Target, the UPF0339 protein PM0519 from Pasteurella multocida: MALGWYELKLAKDGQFMFNLKAANSQVILTSELYRSRSAAENGIASVQKNGLDEKNFEVRVAKNDKPYFVLKAKNHQEIGRSQYYSSSVSAKKGIVSVTKNAASTVIKDLTNEA

Starting antibody Fv, with heavy (HC) and light (LC) chains each numbered sequentially: VH: QVQLVQSGAEVKKPGASVKVSCKASGYTFTDYGINWMRQAPGQGLEWMGWIDPKGGITKYADKFQGRVTFTLDTSISTAYMELSRLRSDDTAVYYCARDNDEYRAFLYWGQGTLVTVSS VL: DVVMTQSPLSLPVTLGQPASISCRSSQSLEKYDWHTYLHWYLQKPGQSPQLLIYKVSNRASGVPDRFSGSGSGTDFTLKISRVEAEDVGVYYCMQSRVFPDTFGQGTKLEIK

Backbone model:
């Protein structure tokens, strides 16, 4: 089974973010916006380390009643979150997908588009 | 114990430049960004931009792009803001402040530096 | 740029009474219930600004519990349950969700 990869991107205002994708190209974890490239790269490293253990994930319910999950670092800082799911069961399957893909060392730099 | 100490007040003529220093103490200088704000007399606060001390990466508000430069001297934990081609409406108190990546808010501020631009 | 609009701009209050300050952003500061980077500062006369509330509702260290923040989307509120003499100054909201960071115009709170 092929591992997924990380995509480093720029937001409209020049802030950085990343997505973790599974091998089928689905986004399974999204970072917050970071003010610098180095902060975003540290965020990727944190996901690679912390995203292997289901204990670091928490399922939450959004204001729109849809479940999602967050990934936390050792200091309880949120370092990524999922899309919204239709059920908590689907959200838990998403957690498993992150644990299988987080170790990927493939980072696609999409910040240098022409 | 975190402290930001700014350089003293300056009087400048139109067309000159000013360089304000902000010396940090009580924390690891390269761990946090430095933001610059200004406040014209009797007016509100205005964000000028920030600098990330780890790589010297800067972001300037569009209004100041091309006139302002942020620099660092990490050996003495000091940030600098230089504003060129001064105009009378640049008369303001200039502040440095440390951000916090988690909050993106300014918990620690310098005491302010009054820059007066007059002919 | 995100425009931050405060109301009222001048707020005379009787000592011991509540006060409320509104801040509206020109676009939503929320995305997927992620952190809402909306903050409140107090600038007392002759002083640098000081952080009161970060991320909508979190009191900074040492800020009395009579200060509270609330809101979502584009509408935010700072409340003081009982105004004291040391609360005099200019209150600013600020967003740091997207560059550039922007402040509201300020609300001057005075004891009447």
């Amino acid at each position: 089974m092929a591992l997924g990869w990380y995509e480093l991107k720029l937001a409209k205002d020049g802030q950085f973010m990343f997505n973790l994708k599974a091998a089928n190209s689905q986004v399974i974890l999204t970072s917050e916006l970071y003010r610098s490239r180095s902060a975003a790269e540290n965020g990727i490293a944190s996901v690679q380390k912390n995203g292997l253990d289901e204990k670091n994930f928490e399922v939450r319910v959004a204001k729109n009643d849809k479940p999602y999950f967050v990934l936390k670092a050792k200091n309880h800082q949120e370092i990524g979150r999922s899309q919204y799911y239709s059920s908590s069961v689907s959200a838990k399957k998403g957690i498993v997908s992150v644990t299988k893909n987080a170790a990927s060392t493939v980072i696609k730099d999409l910040t240098n588009e022409a | 114990q975190v402290q930001l100490v700014q350089s003293g007040a300056e009087v400048k003529k139109p067309g000159a430049s000013v360089k304000v220093s902000c010396k940090a103490s009580g924390y690891t200088f390269t761990d946090y960004g430095i933001n610059w704000m200004r406040q014209a007399p009797g007016q509100g606060l205005e964000w000028m931009g920030w600098i990330d001390p780890k790589g010297g990466i800067t972001k300037y508000a569009d209004k100041f792009q091309g006139r302002v430069t942020f620099t660092l001297d990490t050996s003495i934990s000091t940030a600098y803001m230089e504003l060129s081609r001064l105009r009378s409406d640049d008369t303001a108190v200039y502040y440095c402040a440390r951000d916090n990546d988690e909050y993106r808010a300014f918990l620690y501020w310098g005491q302010g530096t009054l820059v007066t631009v007059s002919s | 740029d995100v425009v931050m609009t405060q109301s009222p701009l001048s707020l005379p209050v009787t000592l011991g009474q509540p006060a409320s300050i509104s801040c509206r952003s020109s676009q939503s500061l929320e995305k997927y219930d992620w952190h809402t980077y909306l903050h409140w500062y107090l600038q007392k006369p002759g002083q640098s600004p000081q952080l009161l509330i970060y991320k909508v509702s979190n009191r900074a260290s040492g800020v009395p519990d009579r200060f509270s923040g609330s809101g979502s989307g584009t509408d935010f509120t700072l409340k003081i349950s009982r105004v004291e003499a040391e609360d005099v100054g200019v209150y600013y909201c600020m967003q740091s969700r997207v560059f550039p960071d922007t402040f509201g115009q300020g609300t001057k709170l005075e004891i009447k």

All structures and effects on binding here are a prediction model's presumably reasonable guesses, not measurements.

## Variant 1

Problem: HC D52 grazes target S36 and S38, while LC E30 has no steady contact. How does HC D52T + LC E30D fare?

Solution: It scores below the parent, the starting design. No reliable pose emerges to explain why.

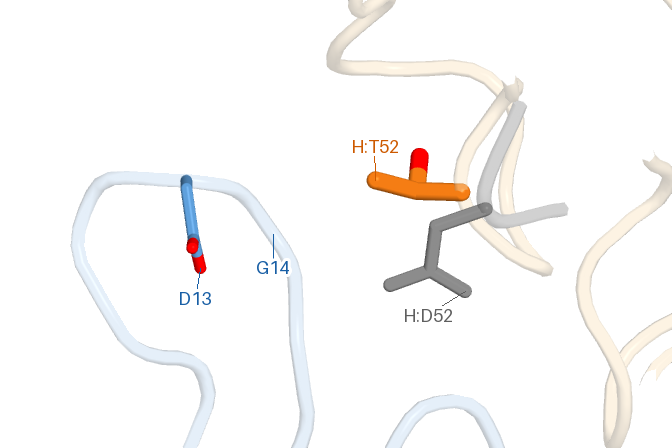
HC D52T near target D13 and G14, with the old binder overlaid on the new pose (old side chain gray, new orange, target blue). Here and below, any dashes link polar atoms that lie close in one sampled model; the description keeps to bonds found in a majority of the models.

## Variant 2

Problem: HC R104 salt-bridges target E32, hydrogen-bonds to Q15 and the L33 backbone, and lies against R35. LC F99 contacts target D13, Q15 and R35. What does HC R104K + LC F99M do?

Solution: The pair is inferior by the score. Its placement is uncertain, and neither mutation can be singled out.

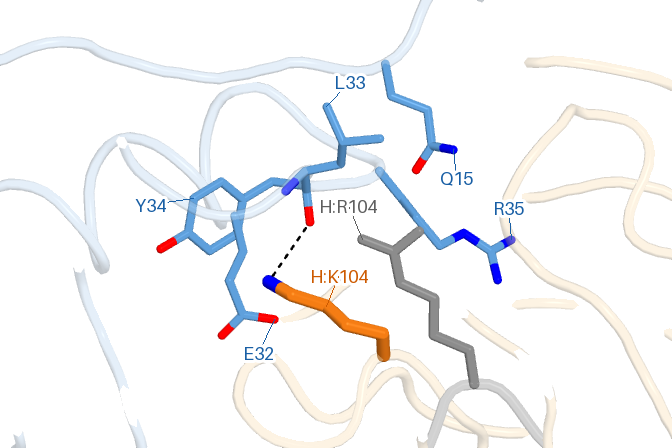
HC R104K with target Q15, E32, L33 and R35.

## Variant 3

Problem: The LC R97 backbone hydrogen-bonds to target Q15, which LC F99 also touches. What about LC R97D + LC F99Y?

Solution: This scores below the parent, without a dependable pose. An added acid may sit poorly near target D13 and E32.

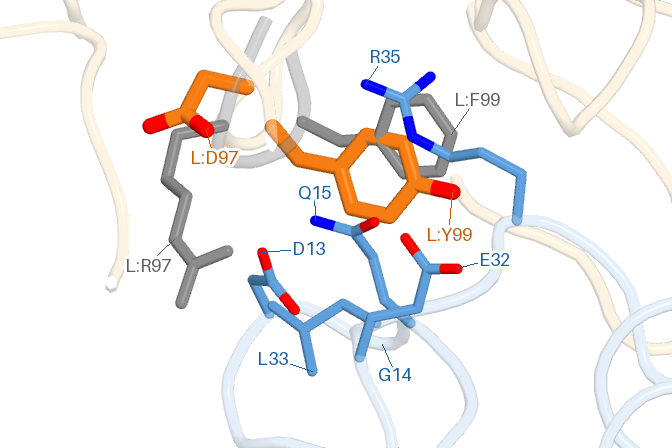
LC R97D + LC F99Y with target D13, Q15, E32 and R35.

## Variant 4

Problem: LC Y32 brushes target R81, and LC F99 rests on target D13, Q15 and R35. How does LC Y32F + LC F99M compare?

Solution: It scores above the parent and replaces it. LC F32 packs against target R81, while LC M99 keeps the old contacts and adds a backbone hydrogen bond to target D13. HC W50 and HC D52 gain target F16, though LC W34 loses target G80 and R81. Flexible methionine may help the interface settle, but the credit belongs to the pair.

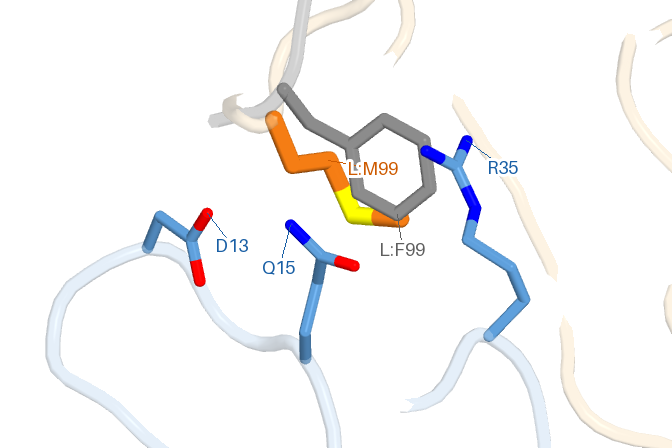
LC F99M with target D13, Q15 and R35.

## Variant 5

Problem: HC D99 salt-bridges target R35, and HC R104 engages target E32, L33 and R35. What follows from HC D99E + HC R104Y?

Solution: The variant scores far below the parent and cannot be placed reliably. A longer acid and a bulky ring may crowd target R35.

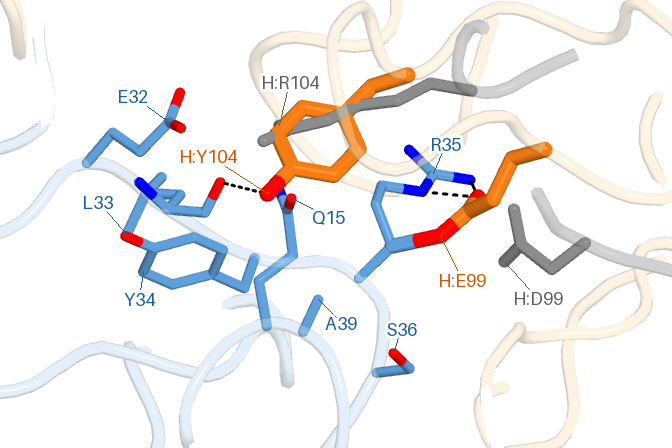
HC D99E + HC R104Y with target E32, L33 and R35.

## Variant 6

Problem: HC W50 contacts target F16 and the R35 backbone. LC D33 salt-bridges target R60 and R81, LC R97 bonds to target Q15 and E32, and LC V98 skims target D13 and Q15. How does HC W50G + LC D33Y + LC R97Y + LC V98R fare?

Solution: It is far inferior by the score. The pose shifts, and HC G50 has no stable contact. LC Y33 lies against target R81 and LC R98 salt-bridges target D13, but these gains may not offset the lost tryptophan.

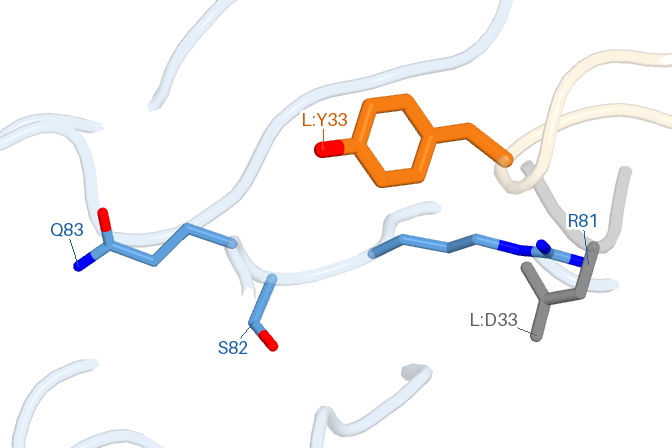
LC D33Y near target R81, S82 and Q83, with the old binder overlaid on the new pose.

## Variant 7

Problem: HC D31 grazes target S36 and S38, and HC G55 lacks a steady partner. LC D33 pairs with target R60 and R81 near acidic E78, while LC V98 skims target D13 and Q15. What does HC D31N + HC G55S + LC D33N + LC V98E do?

Solution: Superior by the score, it becomes the parent. HC N31 hydrogen-bonds to target S36 and S38, and HC S55 meets target R37. LC N33 trades the salt bridges for a hydrogen bond to target Y68, and LC E98 touches target D13. Extra polar contacts and less repulsion from target E78 may both contribute.

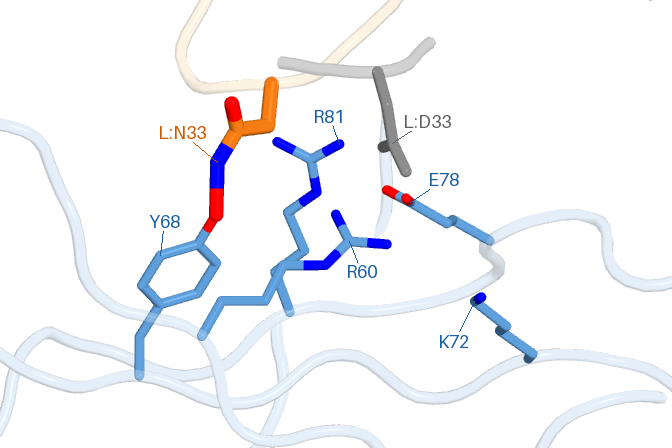
LC D33N with target R60, Y68, E78 and R81.

## Variant 8

Problem: HC N31 bonds to target S36 and S38, LC F32 touches target R81, and LC M99 covers target D13, Q15 and R35. LC W34 spans target S31, E32, E78, G80 and R81. What about HC N31D + LC F32Y + LC W34G + LC M99F?

Solution: It is probably inferior by the score. The three restored residues keep most contacts, but LC G34 only brushes target R81. Losing tryptophan's broad surface is the likeliest cost.

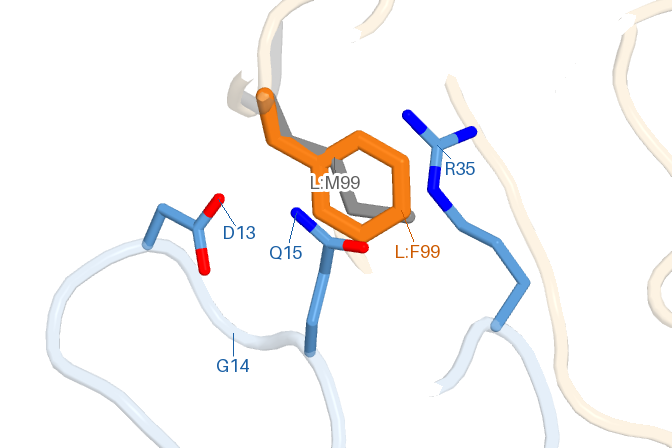
LC M99F with target D13, G14, Q15 and R35.

## Variant 9

Problem: HC D99 and LC D101 both salt-bridge target R35. HC R104 engages target Q15, L33 and R35, while LC R97 grazes target D13, Q15 and L33. How does HC D99E + HC R104W + LC R97Y + LC D101E compare?

Solution: It scores far below the parent, with no trustworthy pose. Both acids keep their charge, so reach and bulk around target R35 may matter, as may the two lost positive charges.

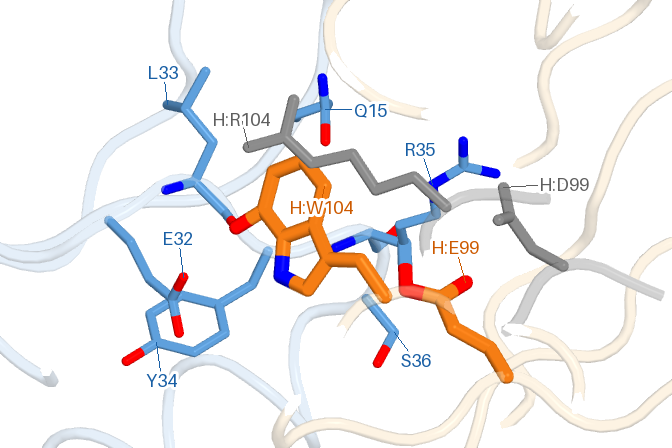
HC D99E + HC R104W with target Q15, L33 and R35.

## Variant 10

Problem: HC K54 salt-bridges target E41 and, like HC S55, touches target R37. HC R104 bonds to target Q15 and L33, and LC F32 meets target R81. What follows from HC K54S + HC S55N + HC R104F + LC F32Y?

Solution: The result is far inferior by the score, and its pose is unresolved. Serine cannot form the salt bridge, nor phenylalanine's ring the hydrogen bonds, which plausibly contributes.

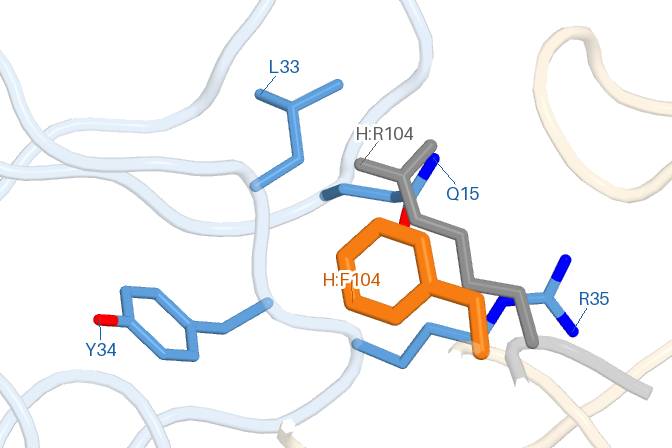
HC R104F with target Q15, L33 and R35.

## Variant 11

Problem: HC K54 pairs with target E41, and HC D99 with target R35. HC F106 has no steady contact, while LC M99 covers target D13, Q15 and R35. How does HC K54Y + HC D99K + HC F106L + LC M99Y fare?

Solution: It scores far below the parent and finds no convincing placement. Removing two salt bridges and putting lysine beside positive target R35 are likely causes.

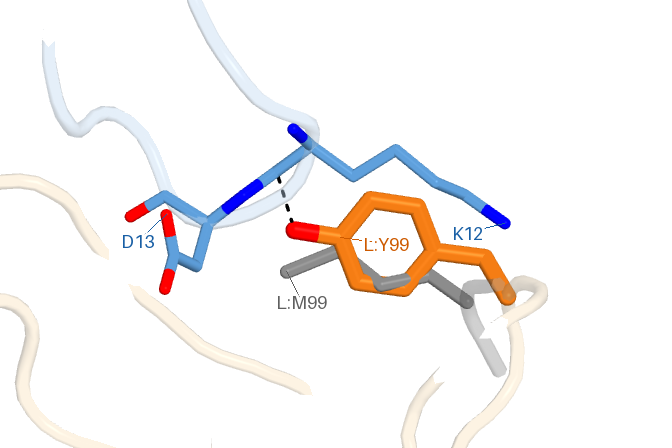
LC M99Y near target K12 and D13, with the old binder overlaid on the new pose.

## Variant 12

Problem: HC N35 lightly touches target R35, and LC F32 rests against target R81. What does HC N35Q + LC F32I do?

Solution: The pair is inferior by the score. HC Q35 still only grazes target R35, and LC I32 loses contact. HC E102 gains target Q77, but HC R104 loses its bond to target L33. Arginine at target position 81 may prefer a flat ring to a branched chain.

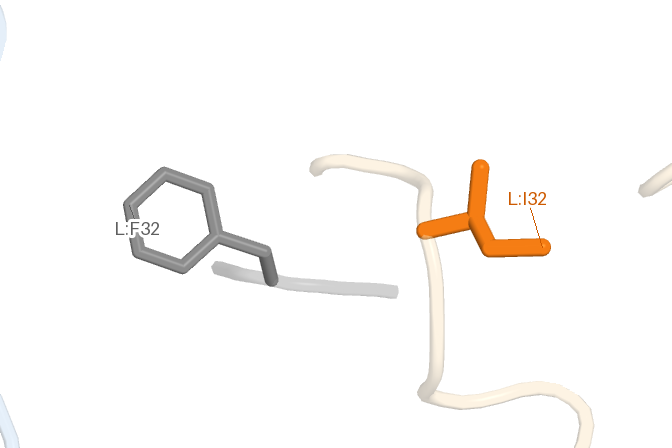
LC F32I, with the old binder overlaid on the new pose and no target residue close enough to draw.

## Variant 13

Problem: HC Y103 has no steady contact, while HC R104 bonds to target Q15 and L33 and lies against R35. How does HC Y103D + HC R104K compare?

Solution: It scores above the parent and is carried forward. HC K104 keeps both hydrogen bonds, HC D103 remains unengaged, and LC M99 gains target G14. These contacts do not clearly explain the gain. Lysine also appears in variant 2, so its value seems to depend on context.

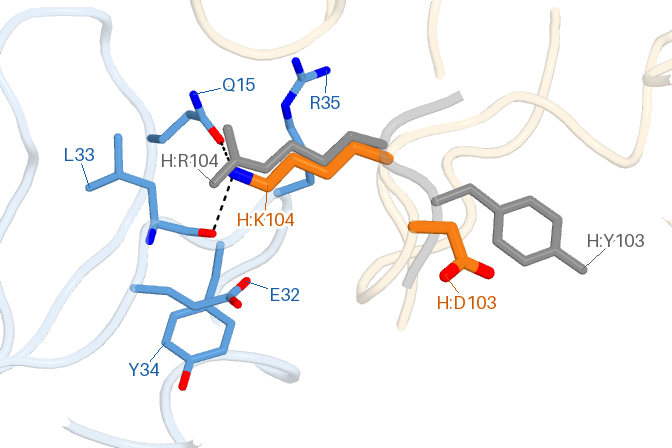
HC Y103D + HC R104K with target Q15, E32, L33 and R35.

## Variant 14

Problem: HC N31 bonds to target S36 and S38, and HC D99 salt-bridges target R35. HC A105 lacks a steady partner, and LC E98 touches target D13. What about HC N31D + HC D99T + HC A105G + LC E98V?

Solution: It is far inferior by the score. HC T99 touches target R35 without a salt bridge, HC D31 loses target S38, and LC V98 only skims target D13 and Q15. The missing charge pair is a plausible main cause.

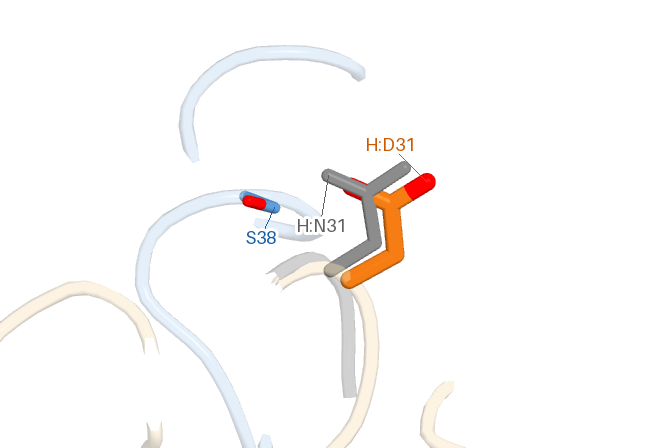
HC N31D with target S38.

## What the predictions favor

Variant 13 is best overall, scoring far above the start with a moderately confident predicted interface.

Its sequence: VH: QVQLVQSGAEVKKPGASVKVSCKASGYTFTNYGINWMRQAPGQGLEWMGWIDPKSGITKYADKFQGRVTFTLDTSISTAYMELSRLRSDDTAVYYCARDNDEDKAFLYWGQGTLVTVSS VL: DVVMTQSPLSLPVTLGQPASISCRSSQSLEKFNWHTYLHWYLQKPGQSPQLLIYKVSNRASGVPDRFSGSGSGTDFTLKISRVEAEDVGVYYCMQSREMPDTFGQGTKLEIK

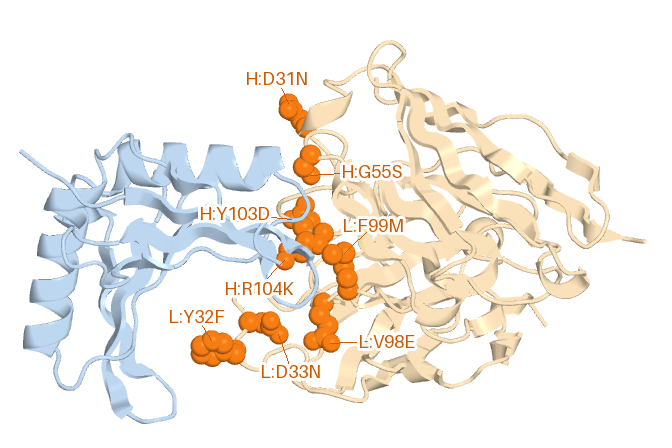
The final complex, with the target pale blue, the binder pale orange and side chains that differ from the start as orange spheres.

The predictions favor short acids at HC 99 and LC 101 around target R35, with lysine or arginine at HC 104 bonding to target Q15 and L33. Aromatics supply broad packing: HC W50 on target F16, LC W34 across target S31, E32 and E78 to R81, and LC F32 on target R81 or, finally, Y84. Flexible LC M99 covers target D13 to Q15, polar HC N31 meets target S36 and S38, and positive HC K54 pairs with target E41.

The predictions disfavor replacing HC D99, putting aromatics at HC 104 or tyrosine at LC 99, and shrinking HC W50 or probably LC W34 to glycine. Each lesson is inferred from mutations made in combination.